The target is a hemerythrin HHE cation binding domain-containing protein from Actinomycetota.

Target sequence: MGEGRTLIMVHKHLRQELRQIRDAVDEVAAGRRPAEDARSLISHMTIRQNYWTLGGFCASYCRVLTLHHSLEDQVFPGLAGHEPALGPVIEKLSREHEVIADVITGLDTALTRLLSDETGFDDVRDQVALLDRLLTSHLDYEESQLVEPLGRLGY

Starting binder sequence: DSRRRLVRFLELLVDAAREMIEDIIRYAPRAPGPPSPEDIEAAIRNVLEALIGELEYALEIFLDEERRQ

Predicted structure:
Amino acid sequence: MGEGRTLIMVHKHLRQELRQIRDAVDEVAAGRRPAEDARSLISHMTIRQNYWTLGGFCASYCRVLTLHHSLEDQVFPGLAGHEPALGPVIEKLSREHEVIADVITGLDTALTRLLSDETGFDDVRDQVALLDRLLTSHLDYEESQLVEPLGRLGY
Amino acid sequence: DSRRRLVRFLELLVDAAREMIEDIIRYAPRAPGPPSPEDIEAAIRNVLEALIGELEYALEIFLDEERRQ
């Protein structure tokens, strides 16, 4: 019996990874390194290595998020075929995917700059904060609108 | 139609995986000394778990759509 559980599980993963990225950004910004936090690659590196490792986490997350939205863009129009009232919701979600893609592009630019100029960290931090705000709102809206319909279709 | 959409998703997944491998290489620490085995393992694990999650989601949806057709 599907009640949109797969959507919620994937979104839980996306939220958890974003939280880890936010925490890592905050640690780098503060100059802190939790000595005993085995879950953080940042905690065992110099400040310079932390910038490079943070870039890897952010880039990987951006790839996964882009893939996730690509899947939804392939799938969600079918929902409108079964429940036409969802058409406006799905259109709004697609527009939000485009806005998030723009933020990802900005983050990719900041990460590329960070590879050669450590002053790019502030841009990375700003783009992560923006992504966090936009993605959290987006995921909340998507779940509020689609979990029940997906459950009716057996997802 | 459903088969075409699944093929396109798999192409995107392969591209994403390829880019994520390049990101691991690009962003690997360049300071003296290698990253720890634990750091490398964690990075690989996170990539694989994310890709598996999206693939499972896609398979569930597309296989269900094929069954309905």

All structures and binding outcomes described here come from computational prediction rather than measurement.

## Variant 1: M20->L, E54->K

In the binder's first helix, M20 rests on target S60, R63 and V64. In its second, E54 lies against target L67 and hydrogen-bonds to H68. Mutating both is predicted to impair binding, so the starting design remains the baseline. The variant cannot be placed reliably, although a positive charge may be unwelcome beside target H68.

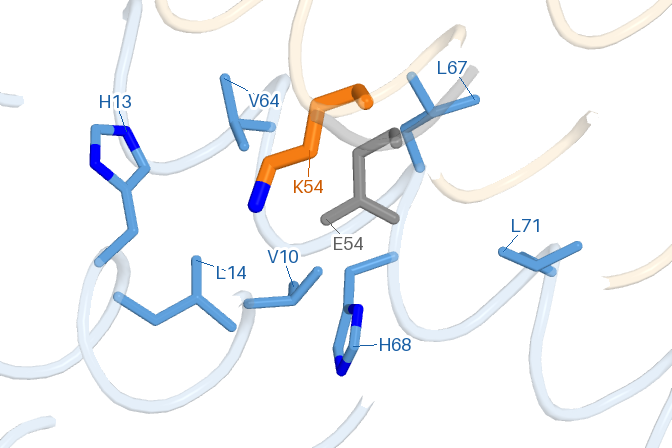
Binder E54->K, overlaid on the baseline pose near target L67 and H68, with the old side chain gray, the new one orange and target residues blue. The close-ups each come from a single predicted structure, whose polar contacts are dashed; the text follows the consensus of the predictions, so the two can differ.

## Variant 2: R5->H, E54->R

Binder R5 hydrogen-bonds to the backbone of target Q74, while E54 again starts from its bond to target H68. Computed binding goes down, and the baseline stands. The pose is again uncertain. Both variants so far make position 54 basic, which casts suspicion on that change without isolating it.

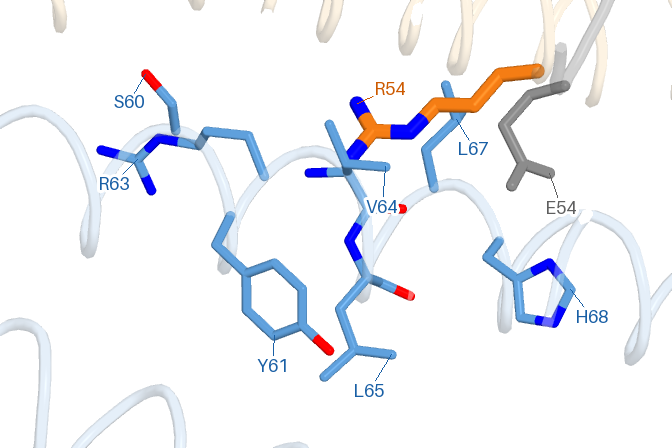
Binder E54->R, overlaid on the baseline pose near target V64, L67 and H68.

## Variant 3: N46->R, E60->F

On the second helix, N46 only grazes target E17 and F57, and E60 hydrogen-bonds to target T6. Predicted binding is essentially unchanged, and neither mutation is kept. R46 forms a salt bridge with target E17 and a hydrogen bond to Q20, while F60 trades its polar bond for packing on target M1, G154 and Y155. These new contacts bring no evident net benefit.

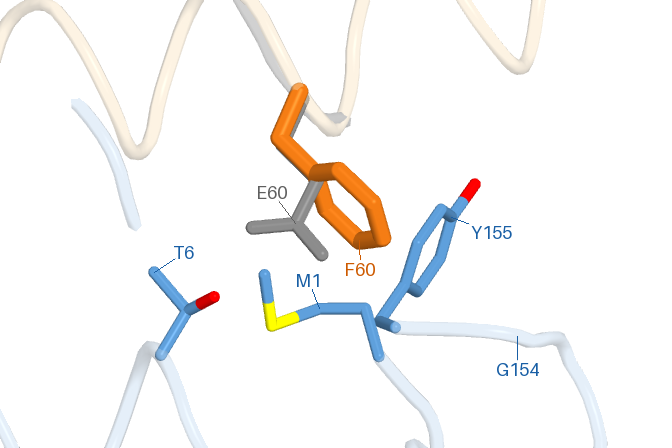
Binder E60->F among target M1, T6, G154 and Y155.

## Variant 4: A31->V, R68->N

Binder A31 sits in the connecting loop without a stable partner, and R68, near the C-terminus, bonds to the backbone of target L153. The predicted effect is neutral, leaving the baseline in place. V31 reaches target R48 and N68 preserves the backbone bond, which apparently does not require arginine.

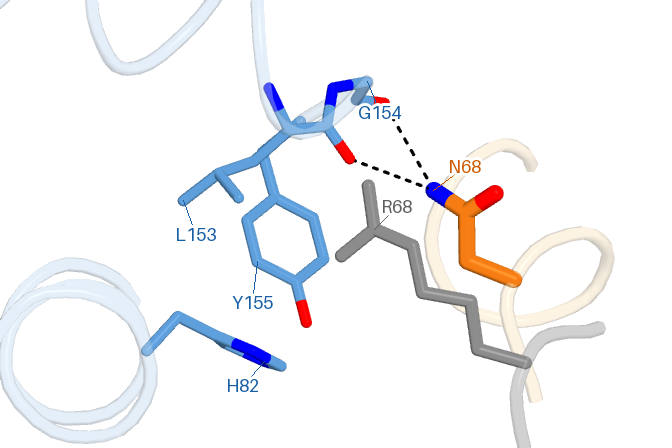
Binder R68->N beside target H82 and L153.

## Variant 5: E60->F, I61->L, D64->I, E65->L

These positions cluster late in the second helix. E60 bonds to target T6, I61 contacts V75, D64 lies against Y155, and E65 only brushes it. The combination is predicted to improve binding greatly and becomes the baseline.

F60 now covers target E3, T6 and L150, and L61 fits against L71, V75 and F76. I64 meets target L153 and G154, and L65 meets V75 and G78. The binder's Y57 also gains a hydrogen bond to target E72. Replacing acidic side chains with hydrophobic ones probably suits this largely nonpolar surface, where burying charge is costly. No single mutation can be credited, and E60->F brought no gain in its earlier pairing.

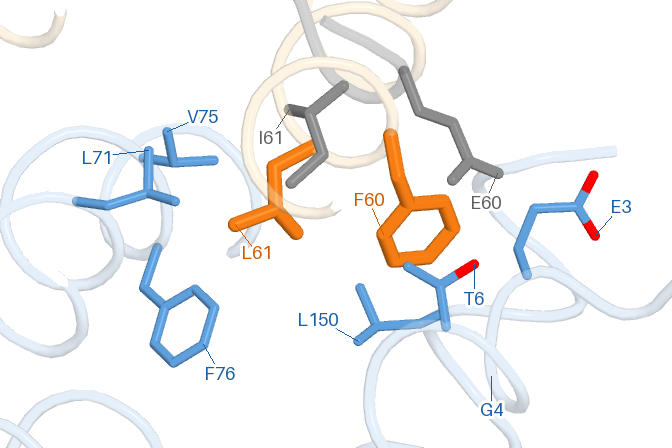
Binder E60->F and I61->L with target E3, T6, L71, V75, F76 and L150.

## Variant 6: A58->Y, L61->R

Binder A58 contacts target L71, and L61 sits against L71, V75 and F76. This variant is a far poorer predicted binder and is discarded. No dependable pose emerges, but tyrosine could crowd a space suited to alanine, and arginine could bury a charge among hydrophobic residues.

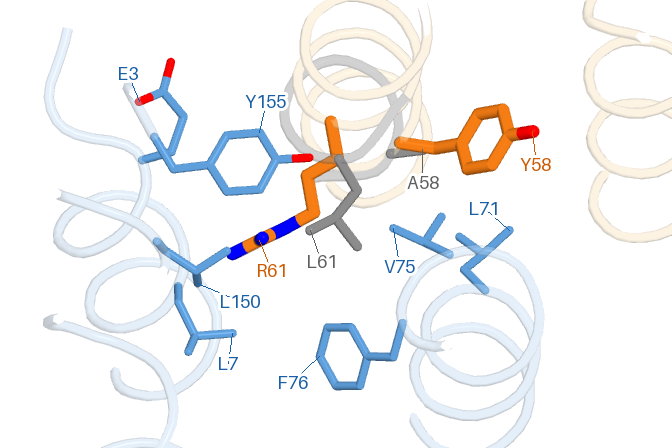
Binder L61->R and A58->Y near target L71, V75 and F76.

## Variant 7: L12->W, Y57->F

L12, on the first helix, skims target L67, S70 and Q74. Y57 nestles among target T6, L7, V10, H68, L71 and E72, hydrogen-bonding to E72. The mutations are expected to reduce affinity sharply and are dropped. W12 settles on target S70 and Q74, while F57 keeps the same neighbors but cannot make the bond. Binder L61 also loses target F76. The missing hydroxyl is a plausible cause, though the bulky tryptophan may contribute.

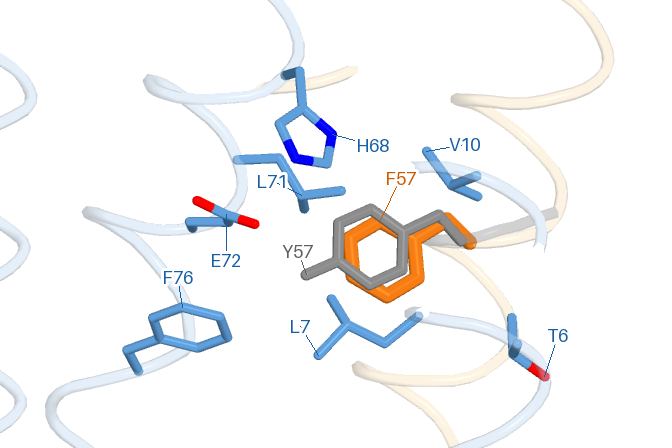
Binder Y57->F surrounded by target L7, V10, H68, L71 and E72.

## Variant 8: E54->Q, R68->N

Binder E54 contacts target V64 and L67 and bonds to H68. Binder R68 lies on target H82 and L153, bonding to H82 and the backbones of R152 and L153. The predicted effect is positive, and both mutations enter the baseline.

Q54 retains glutamate's contacts, N68 gives up the bond to target R152, and binder A28 and I64 gain target W52 and L150, respectively. Since R68->N appeared in a neutral variant, Q54 is the likelier contributor. Its amide may bond to the histidine without the cost of placing a charge among nonpolar neighbors.

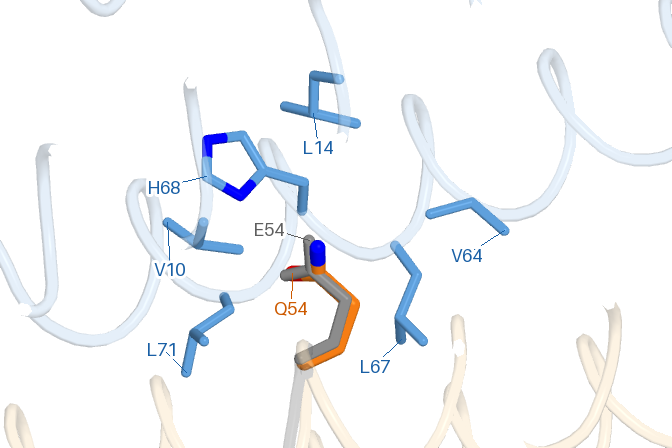
Binder E54->Q against target V64, L67 and H68.

## Variant 9: P35->R, N46->H, L51->I, Y57->F

Loop residue P35 rests on target W52, N46 is marginally in contact with target E17 and S60, and L51 with L67. Y57 holds its bond to target E72. Computed binding falls steeply, so the baseline is retained. H46 and I51 remain peripheral, R35 leaves target W52, and F57 again lacks the bond. This strengthens the case for the tyrosine hydroxyl, although lost packing on the tryptophan could also matter.

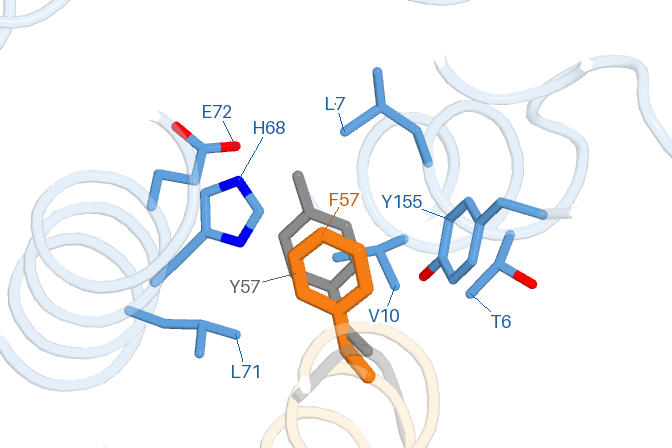
Binder Y57->F near target H68, L71, E72 and Y155.

## Variant 10: R5->A, E19->L, L61->F, N68->Y

Binder R5 bonds to the backbone of target Q74, and E19 forms a salt bridge with R63. L61 contacts target L71, V75 and F76, while N68 bonds to H82 and L153. The set is predicted to impair binding severely and is rejected. The bonds to target Q74, R63 and H82 disappear. F61 exchanges target L71 for L150 and Y155, while binder F60 and I64 lose L150. Both lost polar contacts and crowding by the larger ring are possible explanations.

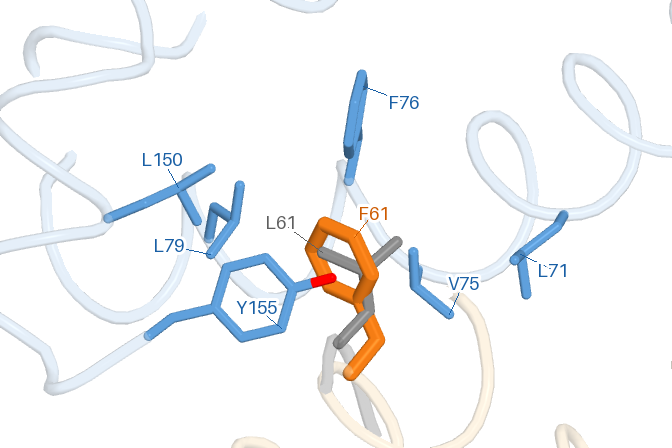
Binder L61->F among target L71, V75, F76, L150 and Y155.

## Variant 11: E22->R, Y27->L

On the first helix, E22 has no lasting target contact. Y27 spreads over target G55, G56, A59 and L115, with a backbone hydrogen bond to W52. The result is a poorer predicted binder, and the baseline is unchanged. L27 keeps only target L115, and R22 brings a positive charge close to target R63. Repulsion may therefore compound the loss of a flat ring well suited to a glycine-lined surface.

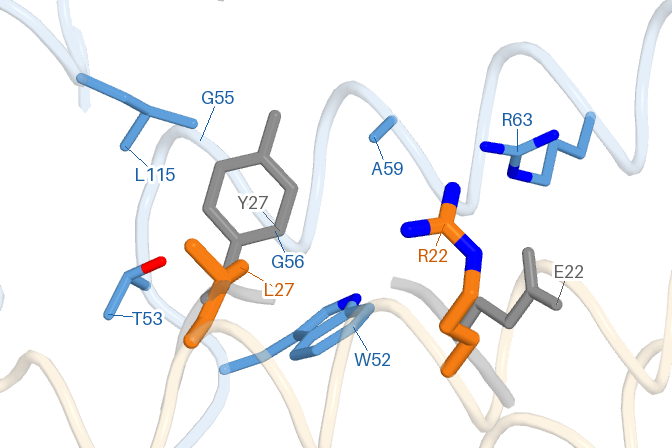
Binder Y27->L and E22->R near target G55, G56, A59, R63 and L115.

## Variant 12: M20->H, A50->L, Y57->N, N68->L

Binder M20 covers target S60, R63 and V64, and A50 touches V64. Y57 bonds to target E72, and N68 to H82 and L153. The predicted effect is strongly negative, and nothing is carried forward. The pose shifts, with binder F9 and L13 leaving target L67. L50 and L68 gain neighbors, but H20 retains only target S60, and N57 only V10 and H68, bonding to the latter. Asparagine probably underfills the tyrosine's site, though the shift obscures individual effects.

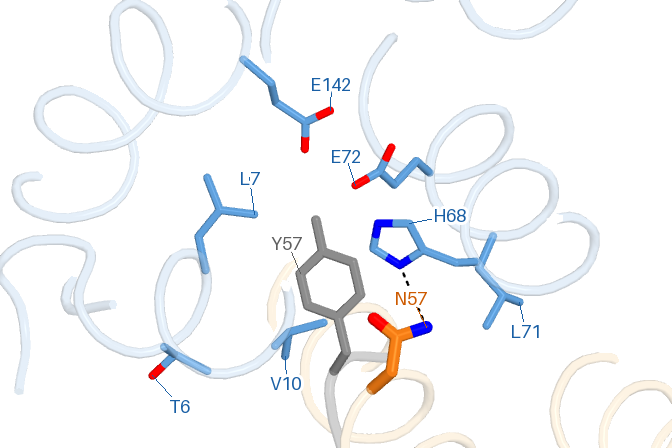
Binder Y57->N with target V10, H68, L71 and E72.

## Variant 13: Q54->M, F60->H

Binder Q54 lies along target V64 and L67 and bonds to H68, while F60 covers target E3, T6 and L150. Computed binding goes down substantially, so both original residues stay. M54 loses the bond and target V64. H60 bonds to target T6 and touches Y155 but leaves L150, as does binder I64. The changes may be mismatched in opposite ways, removing a useful polar group at one site and weakening hydrophobic packing at the other.

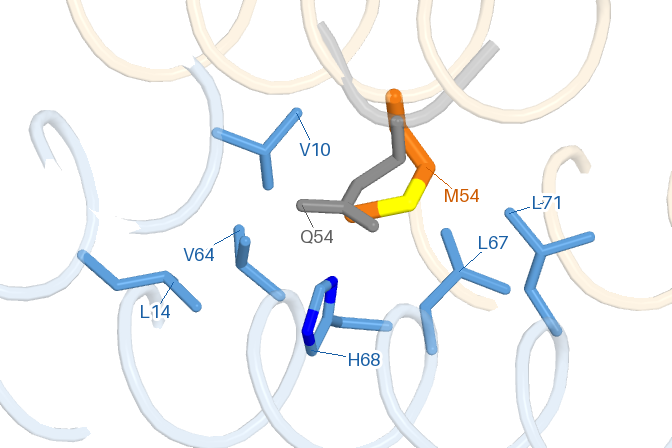
Binder Q54->M beside target V64, L67 and H68.

## Variant 14: L13->M, L65->K

L13, on the first helix, contacts target L67, and L65, on the second, contacts V75 and G78. A large reduction in affinity is expected, and the variant is set aside. M13 keeps its partner, but K65 hardly reaches target G78 and loses V75. Binder Y57 and L61 also lose target L71 and F76, respectively. Returning charge to this hydrophobic patch is the more plausible cause.

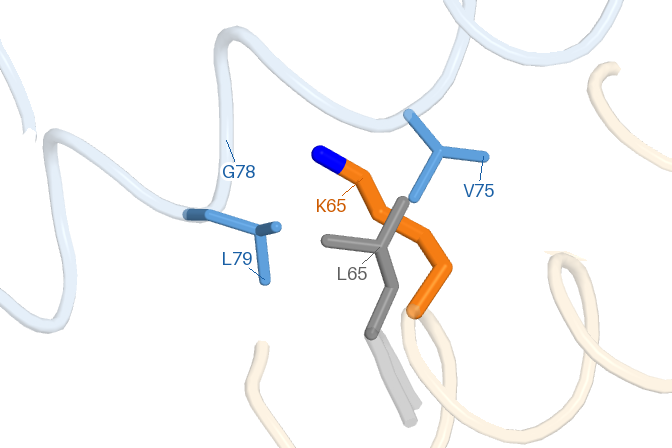
Binder L65->K near target V75, G78 and L79.

## Variant 15: N46->R, G53->I

Along the second helix, N46 makes only glancing contact with target E17 and S60, and G53 with V10. This pair is expected to enhance affinity and becomes the baseline. R46 forms a salt bridge with target E17, bonds to Q20 and lies on F57. I53 fills space against target V10 and H13, and should favor a helix more than glycine does. Because R46 made similar contacts in a neutral variant, isoleucine may matter more, but neither is tested alone.

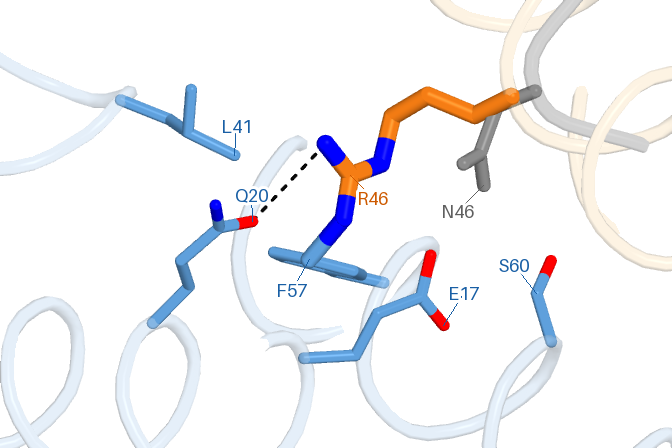
Binder N46->R with target E17, Q20 and F57.

## Variant 16: Y27->L, A43->Q

Binder Y27 covers target G55, G56, A59, L111 and L115, whereas A43, on the second helix, has no persistent contact. Computed binding declines, and the baseline holds. Q43 scarcely meets target W52. L27 contacts target W52 and L115 but abandons the rest of the patch. Both variants carrying this leucine fare worse in prediction, suggesting that the ring's breadth matters.

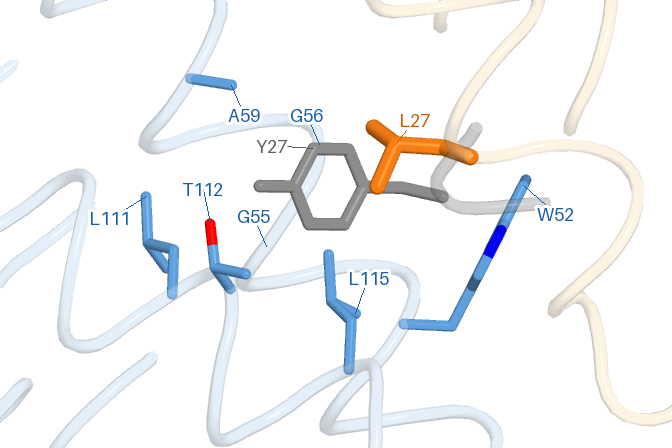
Binder Y27->L near target W52, G55, G56, A59 and L115.

## The final design and the target's preferences

Variant 15 is the best overall, a far better predicted binder than the start, with a confidently modeled interface. It carries N46->R, G53->I, E54->Q, E60->F, I61->L, D64->I, E65->L and R68->N.

Final binder sequence: DSRRRLVRFLELLVDAAREMIEDIIRYAPRAPGPPSPEDIEAAIRRVLEALIIQLEYALFLFLILERNQ

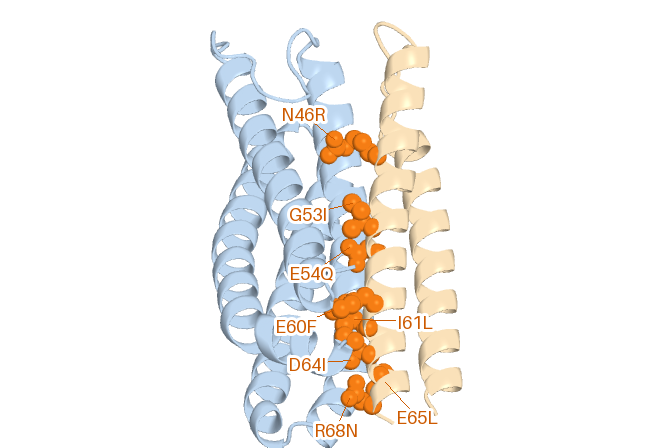
The final complex, with the target pale blue, the binder pale orange and side chains that differ from the start as orange spheres.

The predictions favor a hydrophobic face on the binder's second helix, with F60, L61, I64 and L65 covering the target surface around V75, F76, L150 and L153, and I53 against V10 and H13. Polar groups fit where they have partners: the hydroxyl of Y57 with target E72, the neutral amide of Q54 with target H68, and R46 with target E17. On the first helix, the favored design keeps a broad aromatic ring at 27 over target G55 and G56, acidic E19 and D23 beside target R63, and nonpolar F9, L13 and M20 along target L67 and V64.

Although the mutations are always tested in combination, the predictions argue against charge at binder positions 54, 61 and 65, positive charge near target R63, bulky rings at binder positions 58 and 61, and replacement of either binder tyrosine, Y27 or Y57.